# An antibody Fv against the RelE loop surface

The binder, an antibody Fv, covered a largely basic surface of the mRNA interferase RelE from Acetobacter. This surface consisted mostly of loops, together with lysine and arginine side chains from the strands and part of a helix near the C-terminus.

RelE sequence: MTSKNEYGIEFSVSAKKEWDKLSGDIKKQFKKKLEKLRFDPYAAPRLRGDLHGLFKVKLRSSGFRMIYQVIDDEIVILILGVGKRNNDDIYTSMKTRI

Starting Fv: VH: EVQLQESGAELMKPGASVKISCKATGYVFDYQIFEWIKQRPGHSLEWIGEIIASDGKAYYNEKVKGKVTFTADASSNTAYMQLSSLTSEDSAVYYCARYLDDDTYWGQGTTLTVSS VL: DIELTQSPATLSVTPGDSVSLSCRASQSVHRALHWYQQKSHESPRLLIKYASESSSGIPSRFSGSGSGTDFTLSINSVETEDFGVYFCQQIVTLAATFGGGTKLDIK

Predicted structure:
Amino acid sequence: MTSKNEYGIEFSVSAKKEWDKLSGDIKKQFKKKLEKLRFDPYAAPRLRGDLHGLFKVKLRSSGFRMIYQVIDDEIVILILGVGKRNNDDIYTSMKTRI
Amino acid sequence: EVQLQESGAELMKPGASVKISCKATGYVFDYQIFEWIKQRPGHSLEWIGEIIASDGKAYYNEKVKGKVTFTADASSNTAYMQLSSLTSEDSAVYYCARYLDDDTYWGQGTTLTVSS
Amino acid sequence: DIELTQSPATLSVTPGDSVSLSCRASQSVHRALHWYQQKSHESPRLLIKYASESSSGIPSRFSGSGSGTDFTLSINSVETEDFGVYFCQQIVTLAATFGGGTKLDIK
Repeated sequence: MTSKNEYGIEFSVSAKKEWDKLSGDIKKQFKKKLEKLRFDPYAAPRLRGDLHGLFKVKLRSSGFRMIYQVIDDEIVILILGVGKRNNDDIYTSMKTRI
Repeated sequence: EVQLQESGAELMKPGASVKISCKATGYVFDYQIFEWIKQRPGHSLEWIGEIIASDGKAYYNEKVKGKVTFTADASSNTAYMQLSSLTSEDSAVYYCARYLDDDTYWGQGTTLTVSS
Repeated sequence: DIELTQSPATLSVTPGDSVSLSCRASQSVHRALHWYQQKSHESPRLLIKYASESSSGIPSRFSGSGSGTDFTLSINSVETEDFGVYFCQQIVTLAATFGGGTKLDIK
């Protein structure tokens, strides 16, 4: 049996505001994904280009995305943004937050 | 369905320059990044670099040492790779590729032959 | 740079055999490893993403496993259309390096 660290979940100020606007159903879907990722935060898809080193979680049916950073020194998943994929808005906003 | 169409095969002399294009069609774009990959005959795939089409920012494999220059035209969804000072070591198939929703889409490859 | 070592270099099999192809990374890539198939005169095709997730339209006989530094692509009951070269790729670093490939040949 392999023991793994359980990462904490933290939100940036911008991501918290976006999170608070989500419906309860969308929050529930993200929470399910985060419960698995806390034990394996590197299991999600990675971003490229300017956003290299960040990770993406998507909710397939709704089109919502969550972008996060892994901070190993603090054993934390830092959520940098949450939003729907419309005209690249979430990815464009991430460029200004990194 | 995303499709990447590269320009046609090139036969070039040593010392020349060549520009290979990659046009994307059939796609709703997220974050527009074009990847470039080289494959010499009988060899593995070699990542050359990438370009962000919307602002022209490019990232290169250090091993290409000024051999390669990327440009892009976001309005036409087209990326370009220019190779300069061609030698026989540049003879290869050059692929463009894109990541989309965790999938990778590949062009058909452009065969470059450099011979005197 | 992260080096990827694939073994064996060539694997000769009869259709119907089951095979395993190895990819070993010089340092942990976690689960950020893709597998590609390349048939003669064709572009690479993504088979397995993130170590174990099948790409769209890939036959179920292909599966991937592993994390960290040791990865395996398994092909259950090889079919004639499966012959070609298989590459692994890591995407942890900006320079997304490939392994040297394993050629799957008909015996």

All structures and effects on binding described here came from computation rather than experiment. Residues are numbered sequentially along each chain, not by an antibody scheme. Binder residues are marked VH or VL, and the rest belong to RelE. Each design was built on, and compared with, the best one so far, called the template.

## The CDR-H1 edge and the VL loops

Design 1 changed VH aspartate 30 to lysine, VH isoleucine 52 to valine and VL valine 92 to alanine. VH Asp30 had formed a salt bridge with Arg65, VH Ile52 had rested on Gly49 and Asp50, and VL Val92 had contacted Arg46 and His52. Predicted binding was essentially unchanged, and the template was kept. VH Lys30 paired with Asp89, while both shortened side chains lost packing. One salt bridge may simply have replaced another.

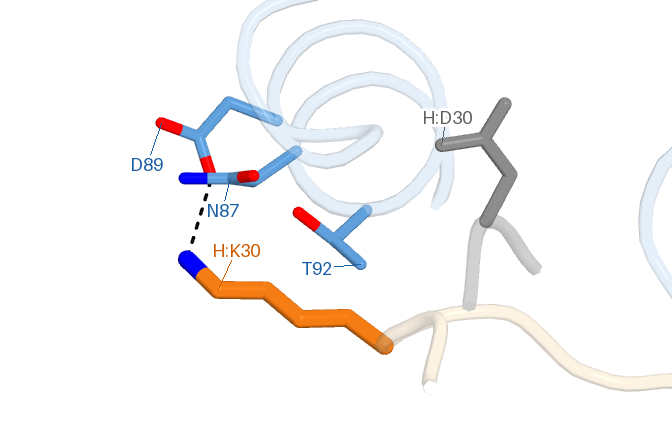
VH aspartate 30 to lysine near Asn87, Asp89 and Thr92, with the old binder laid onto the new pose (old side chain gray, new one orange, target residues blue). These views use one predicted model apiece and draw its polar contacts as dashes; the text counts only contacts that most of the models share.

Design 2 changed VH aspartate 30 to threonine, VL alanine 32 to asparagine and VL serine 52 to aspartate. VH Asp30 had paired with Arg65, VL Ala32 had grazed Arg46, and VL Ser52 had lacked a steady partner. The set was predicted to improve binding and became the template. VH Thr30 hydrogen-bonded to Asp88 and Thr92, and VL Asn32 to the Ala43 backbone, while VL Asp52 stayed unengaged. Short polar side chains probably suited these exposed sites, although no substitution was tested alone.

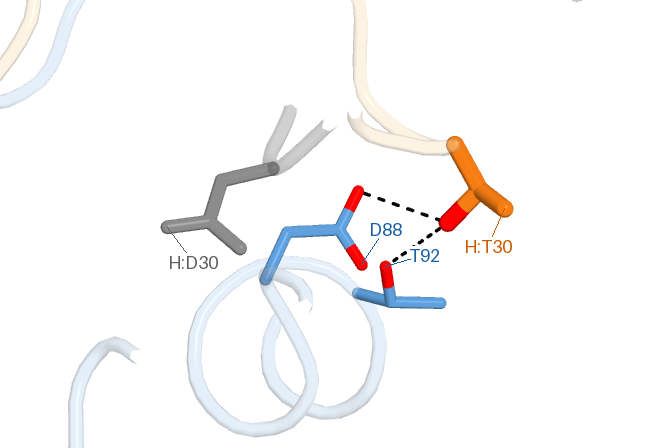
VH aspartate 30 to threonine beside Asp88 and Thr92, with the old binder laid onto the new pose.

Design 3 combined VH tyrosine 27 to histidine, VH tyrosine 31 to asparagine and VL threonine 93 to aspartate. VH Tyr27 had brushed Asn86 and Asn87, and VL Thr93 had made a backbone hydrogen bond to Arg48. VH Tyr31 had lain against Leu51, Tyr91 and Lys95 while hydrogen-bonding to Asp50 and the Arg48 backbone. By the model, this design was far less likely to bind, and it could not be placed reliably on RelE. Loss of the VH Tyr31 ring was a plausible cause, since asparagine is too small to fill the same space, but the other substitutions may have contributed.

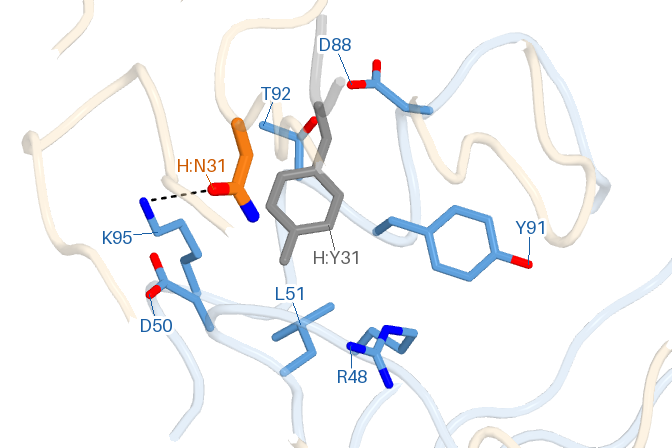
VH tyrosine 31 to asparagine among Arg48, Asp50, Leu51, Tyr91 and Lys95.

## CDR-H3 and the neighboring VL surface

Design 4 changed only VH leucine 100 to tyrosine, at a position that had made no lasting contact. The substitution was predicted to stabilize the complex and was carried forward. The ring settled against Tyr91, and the hydroxyl bonded to the Arg85 backbone. Next door, VH Asp101 gained packing against Tyr91 and VH Asp102 a salt bridge with Lys56. Tyrosine apparently supplied the reach and polar tip that leucine lacked.

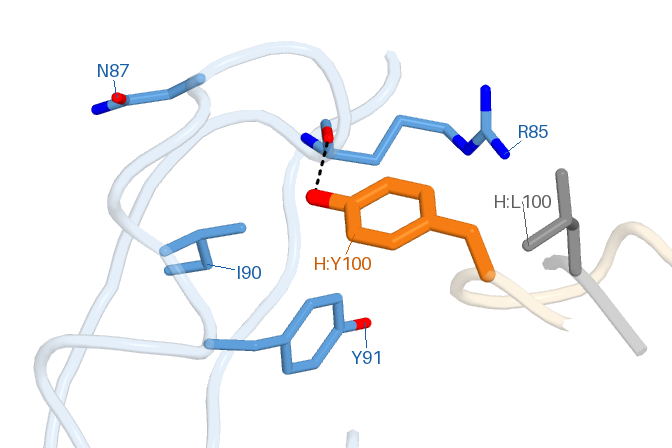
VH leucine 100 to tyrosine with Arg85, Asn87, Ile90 and Tyr91.

Design 5 changed VH tyrosine 27 to histidine, VH aspartate 103 to asparagine and VL tyrosine 50 to phenylalanine. The old residues had, respectively, skimmed Asn86, formed a salt bridge with Arg85 and leaned on Pro45. Together the substitutions were predicted to impair binding severely. VL Phe50 still met Pro45, but neither new VH residue held a contact, and VH Tyr100 lost its bond to Arg85. Removing a negative charge beside Arg85 was the likeliest explanation, though it was not isolated.

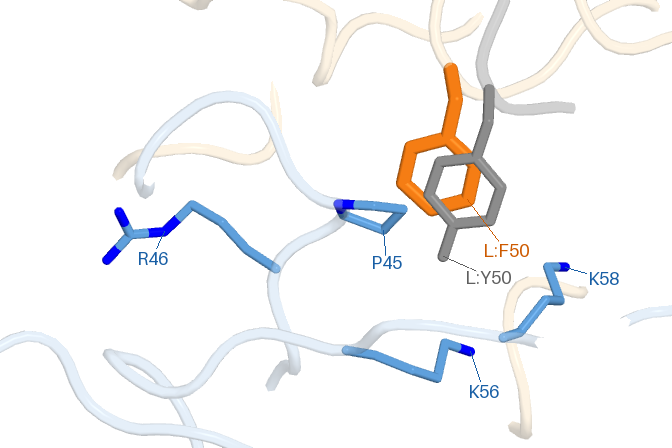
VL tyrosine 50 to phenylalanine near Pro45, Arg46, Lys56 and Lys58.

Design 6 changed VL alanine 96 to phenylalanine, where the alanine had only just reached Arg48. The complex was predicted to be about as stable as before, so the template stood. The ring packed against Arg48, but VL Leu94 lost its packing with His52 and VL Asn32 a bond to the Ala44 backbone. The gain and losses may have cancelled.

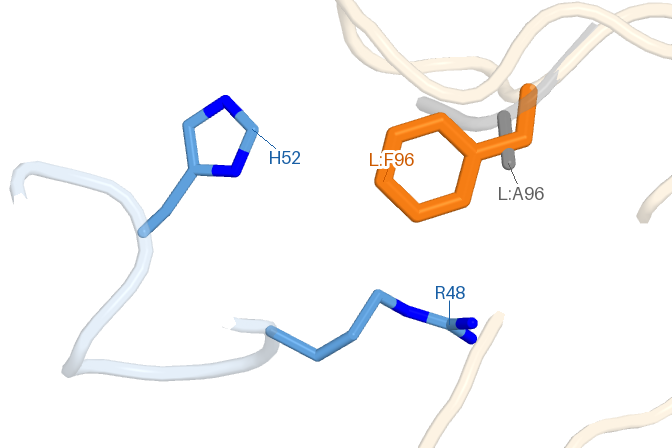
VL alanine 96 to phenylalanine beside Arg48 and His52.

Design 7 changed VL tyrosine 50 to arginine, replacing the ring that lay on Pro45. This was predicted to diminish binding sharply. The arginine still touched Pro45, but VH Tyr100 and VL Asn32 lost hydrogen bonds to the RelE backbone, and VH Asp101 lost packing against Tyr91. A positive charge near Lys56 and Lys58 probably unsettled the surrounding loops.

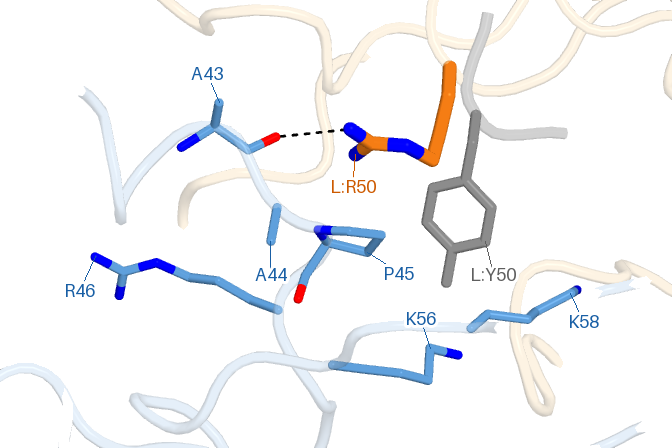
VL tyrosine 50 to arginine with Ala44, Pro45, Lys56 and Lys58.

Design 8 combined VH tyrosine 59 to leucine, VH aspartate 102 to arginine and VL tyrosine 50 to arginine. VH Tyr59 had covered Gly49 and Asp50, VH Asp102 had paired with Lys56 and Lys58, and VL Tyr50 had contacted Pro45. The model rated this Fv much less likely to bind and gave it no dependable pose. With no new contacts to inspect, repulsion between the added arginines and RelE's lysines remained an inference.

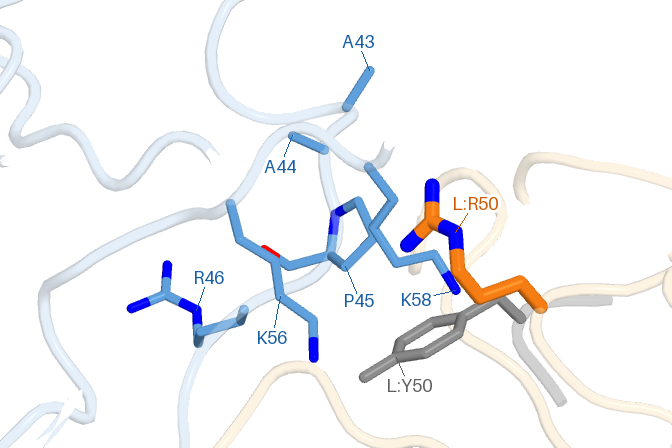
VL tyrosine 50 to arginine near Pro45, Lys56 and Lys58, with the variant laid onto the template's pose.

Design 9 changed VH aspartate 101 to glutamate. The aspartate had formed salt bridges with Lys56, Arg65 and Arg85 and a hydrogen bond with Tyr91. The substitution was predicted to destabilize the complex greatly. Glutamate kept Arg65 and Arg85 but lost Lys56 and Tyr91, while VH Tyr100 and VH Asp103 both let go of Arg85. Because the charge was unchanged, the extra methylene group seemed to disturb a closely fitted loop.

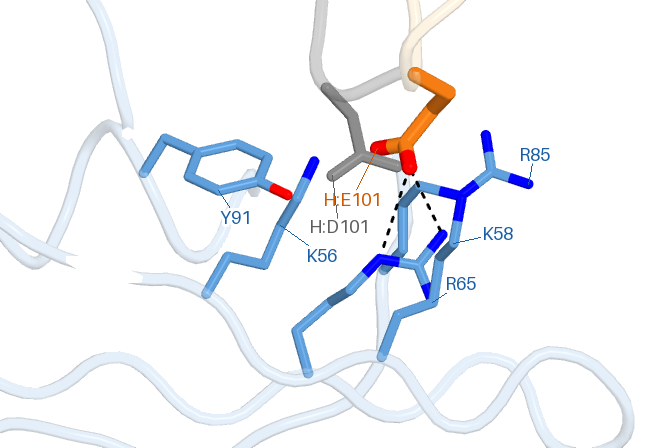
VH aspartate 101 to glutamate among Lys56, Lys58, Arg65, Arg85 and Tyr91.

## The rim around Pro45, Asp50 and Lys95

Design 10 changed VH phenylalanine 29 to tyrosine, VL arginine 31 to serine and VL tyrosine 50 to serine. VH Phe29 had rested on Asn86, VL Arg31 had grazed Ala43, and VL Tyr50 had lain on Pro45. The combination was predicted to boost binding and became the template. VH Tyr29 stayed on Asn86, VL Ser31 bonded to the Ala43 backbone, and VL Ser50 lightly touched Pro45, Lys58 and Arg60. The new bond and the removal of a positive charge may both have helped. In this setting, VL position 50 did not need a ring.

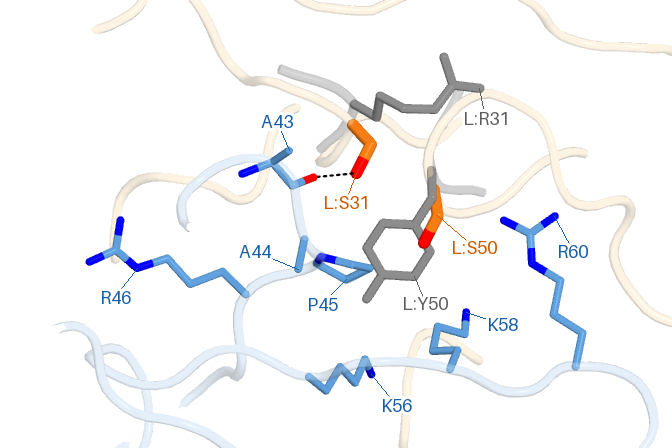
VL tyrosine 50 to serine and VL arginine 31 to serine with Ala43, Pro45, Lys58 and Arg60.

Design 11 changed VH serine 54 to tyrosine, where the serine had made glancing contact with Lys95. By the model, binding was about equally likely, and the substitution was not kept. The tyrosine packed against Lys95 and hydrogen-bonded to it, but VH Tyr31 lost its own packing there. The lysine appeared merely to have switched partners.

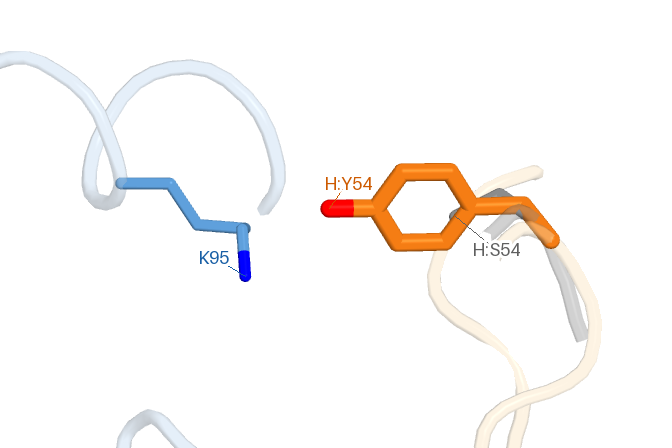
VH serine 54 to tyrosine beside Lys95.

Design 12 changed VH isoleucine 52 to valine, VL isoleucine 91 to serine and VL alanine 96 to phenylalanine. VH Ile52 had covered Gly49 and Asp50, VL Ile91 had brushed Arg46, Arg48 and His52, and VL Ala96 had skimmed Arg48. Predicted binding hardly moved, leaving the template in place. VH Val52 retained only Gly49, and VL Ser91 remained marginal. VL Phe96 again packed against Arg48, but VH Glu50 lost its salt bridge to that arginine, suggesting another even trade.

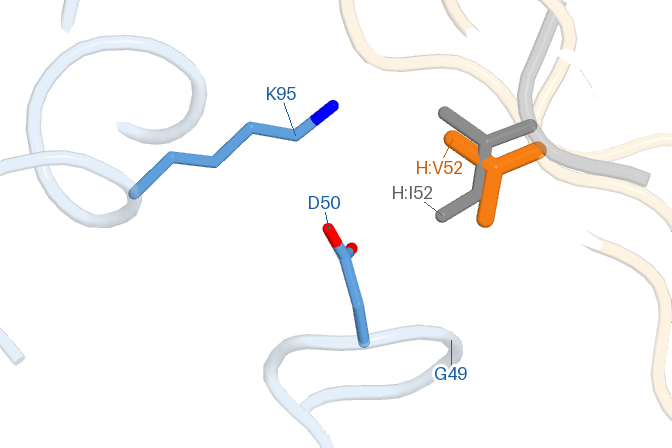
VH isoleucine 52 to valine near Gly49, Asp50 and Lys95.

## The basic sites around Arg85 and Arg48

Design 13 changed VH aspartate 101 to lysine, at the position that engaged Lys56, Arg65, Arg85 and Tyr91. Binding was predicted to be drastically impaired, and no trustworthy arrangement of the complex emerged. The lysine presumably turned attraction to this basic cluster into repulsion.

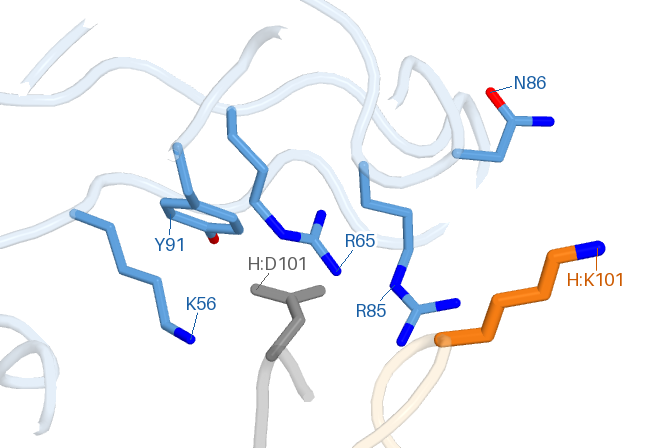
VH aspartate 101 to lysine among Lys56, Arg65, Arg85 and Tyr91, with the variant laid onto the template's pose.

Design 14 combined VH isoleucine 52 to lysine, VH tyrosine 100 to valine and VH aspartate 101 to lysine. VH Ile52 had lain over Gly49 and Asp50, VH Tyr100 had held Arg85 and Tyr91, and VH Asp101 had bridged the basic cluster. These substitutions were predicted to destabilize the complex strongly. The Fv shifted, VH Lys101 paired with Asp89, and VH Lys52 and VH Val100 found no steady partners. Design 13 suggested that the charge reversal alone could account for such a loss.

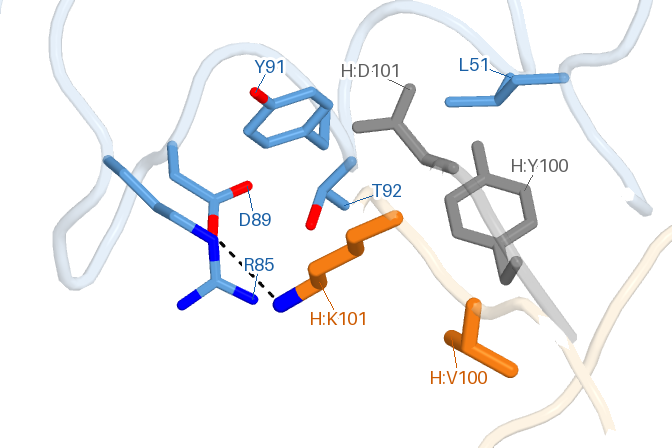
VH aspartate 101 to lysine and VH tyrosine 100 to valine near Arg85, Asp89 and Tyr91, with the old binder laid onto the new pose.

Design 15 changed VH isoleucine 33 to arginine, where the isoleucine had pressed against Arg48. The resulting Fv was far less likely to bind, by the model. VH Arg33 kept that packing but set its charge close to that of Arg48, and VH Tyr29, VH Thr30 and VH Tyr31 each lost a contact. Repulsion probably loosened CDR-H1.

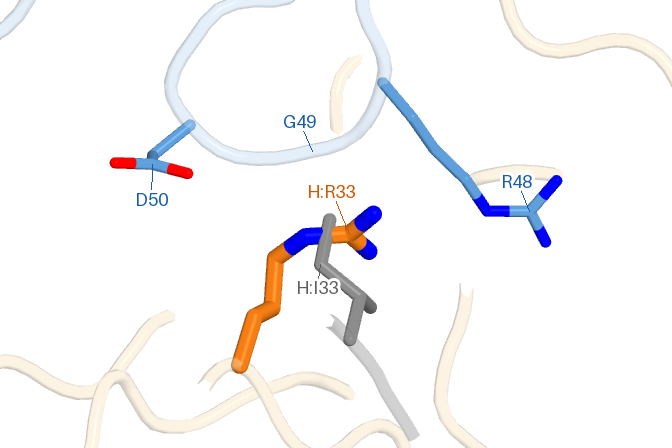
VH isoleucine 33 to arginine with Arg48, Gly49 and Asp50.

Design 16 changed VH aspartate 101 to glutamate on the newer template, where the aspartate still engaged Lys56, Arg65, Arg85 and Tyr91. It was again predicted to diminish binding greatly. Glutamate held on to Tyr91 this time, but its salt bridge with Lys56 was absent, as was that between VH Asp103 and Arg85. These recurring losses suggested that side-chain length mattered as well as charge.

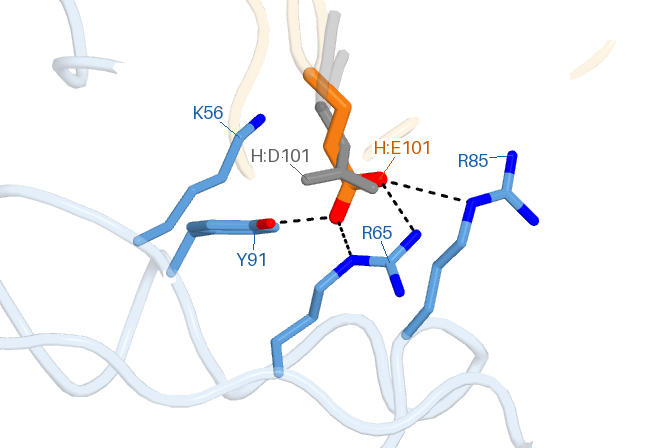
VH aspartate 101 to glutamate with Lys56, Arg65, Arg85 and Tyr91.

## The whole interface

Design 10 was the best overall and, by the model, far more likely to bind than the starting Fv. It carried the new VH residues Tyr29, Thr30 and Tyr100 and the new VL residues Ser31, Asn32, Ser50 and Asp52.

Final Fv: VH: EVQLQESGAELMKPGASVKISCKATGYVYTYQIFEWIKQRPGHSLEWIGEIIASDGKAYYNEKVKGKVTFTADASSNTAYMQLSSLTSEDSAVYYCARYYDDDTYWGQGTTLTVSS VL: DIELTQSPATLSVTPGDSVSLSCRASQSVHSNLHWYQQKSHESPRLLIKSADESSSGIPSRFSGSGSGTDFTLSINSVETEDFGVYFCQQIVTLAATFGGGTKLDIK

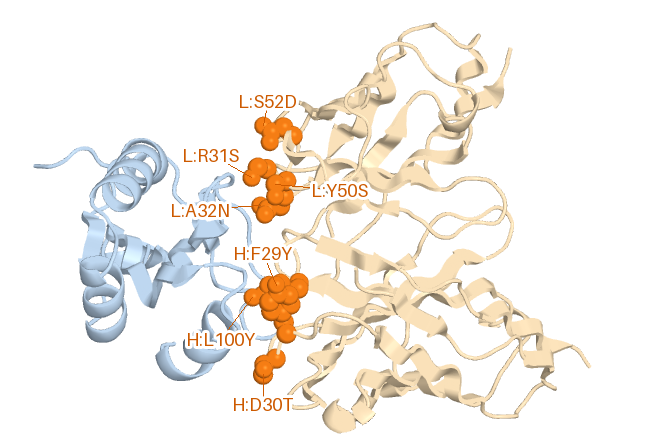
The whole final complex, with RelE pale blue, the binder pale orange and the side chains that differ from the start as orange spheres.

The predictions favored an acidic CDR-H3 facing Lys56, Lys58, Arg65 and Arg85, with aspartate specifically at VH 101 and support from VH Asp102 and VH Asp103. They favored tyrosines at VH 100 and probably VH 31, both against Tyr91. Around Arg48, the preferred arrangement was uncharged packing from VH Ile33 and VH Tyr99, a salt bridge from VH Glu50 and backbone hydrogen bonds from CDR-L3.

At the rim, the favored combinations placed small polar residues at VH 30 and VL 31, 32 and 50, while VL Asp52 and VL Glu53 paired with Arg60. Extra rings at VH 54 or VL 96 brought no predicted gain. The predictions argued against lengthening VH Asp101, removing CDR-H3 acids, or adding positive charge at VH 33, VH 101 or VL 50.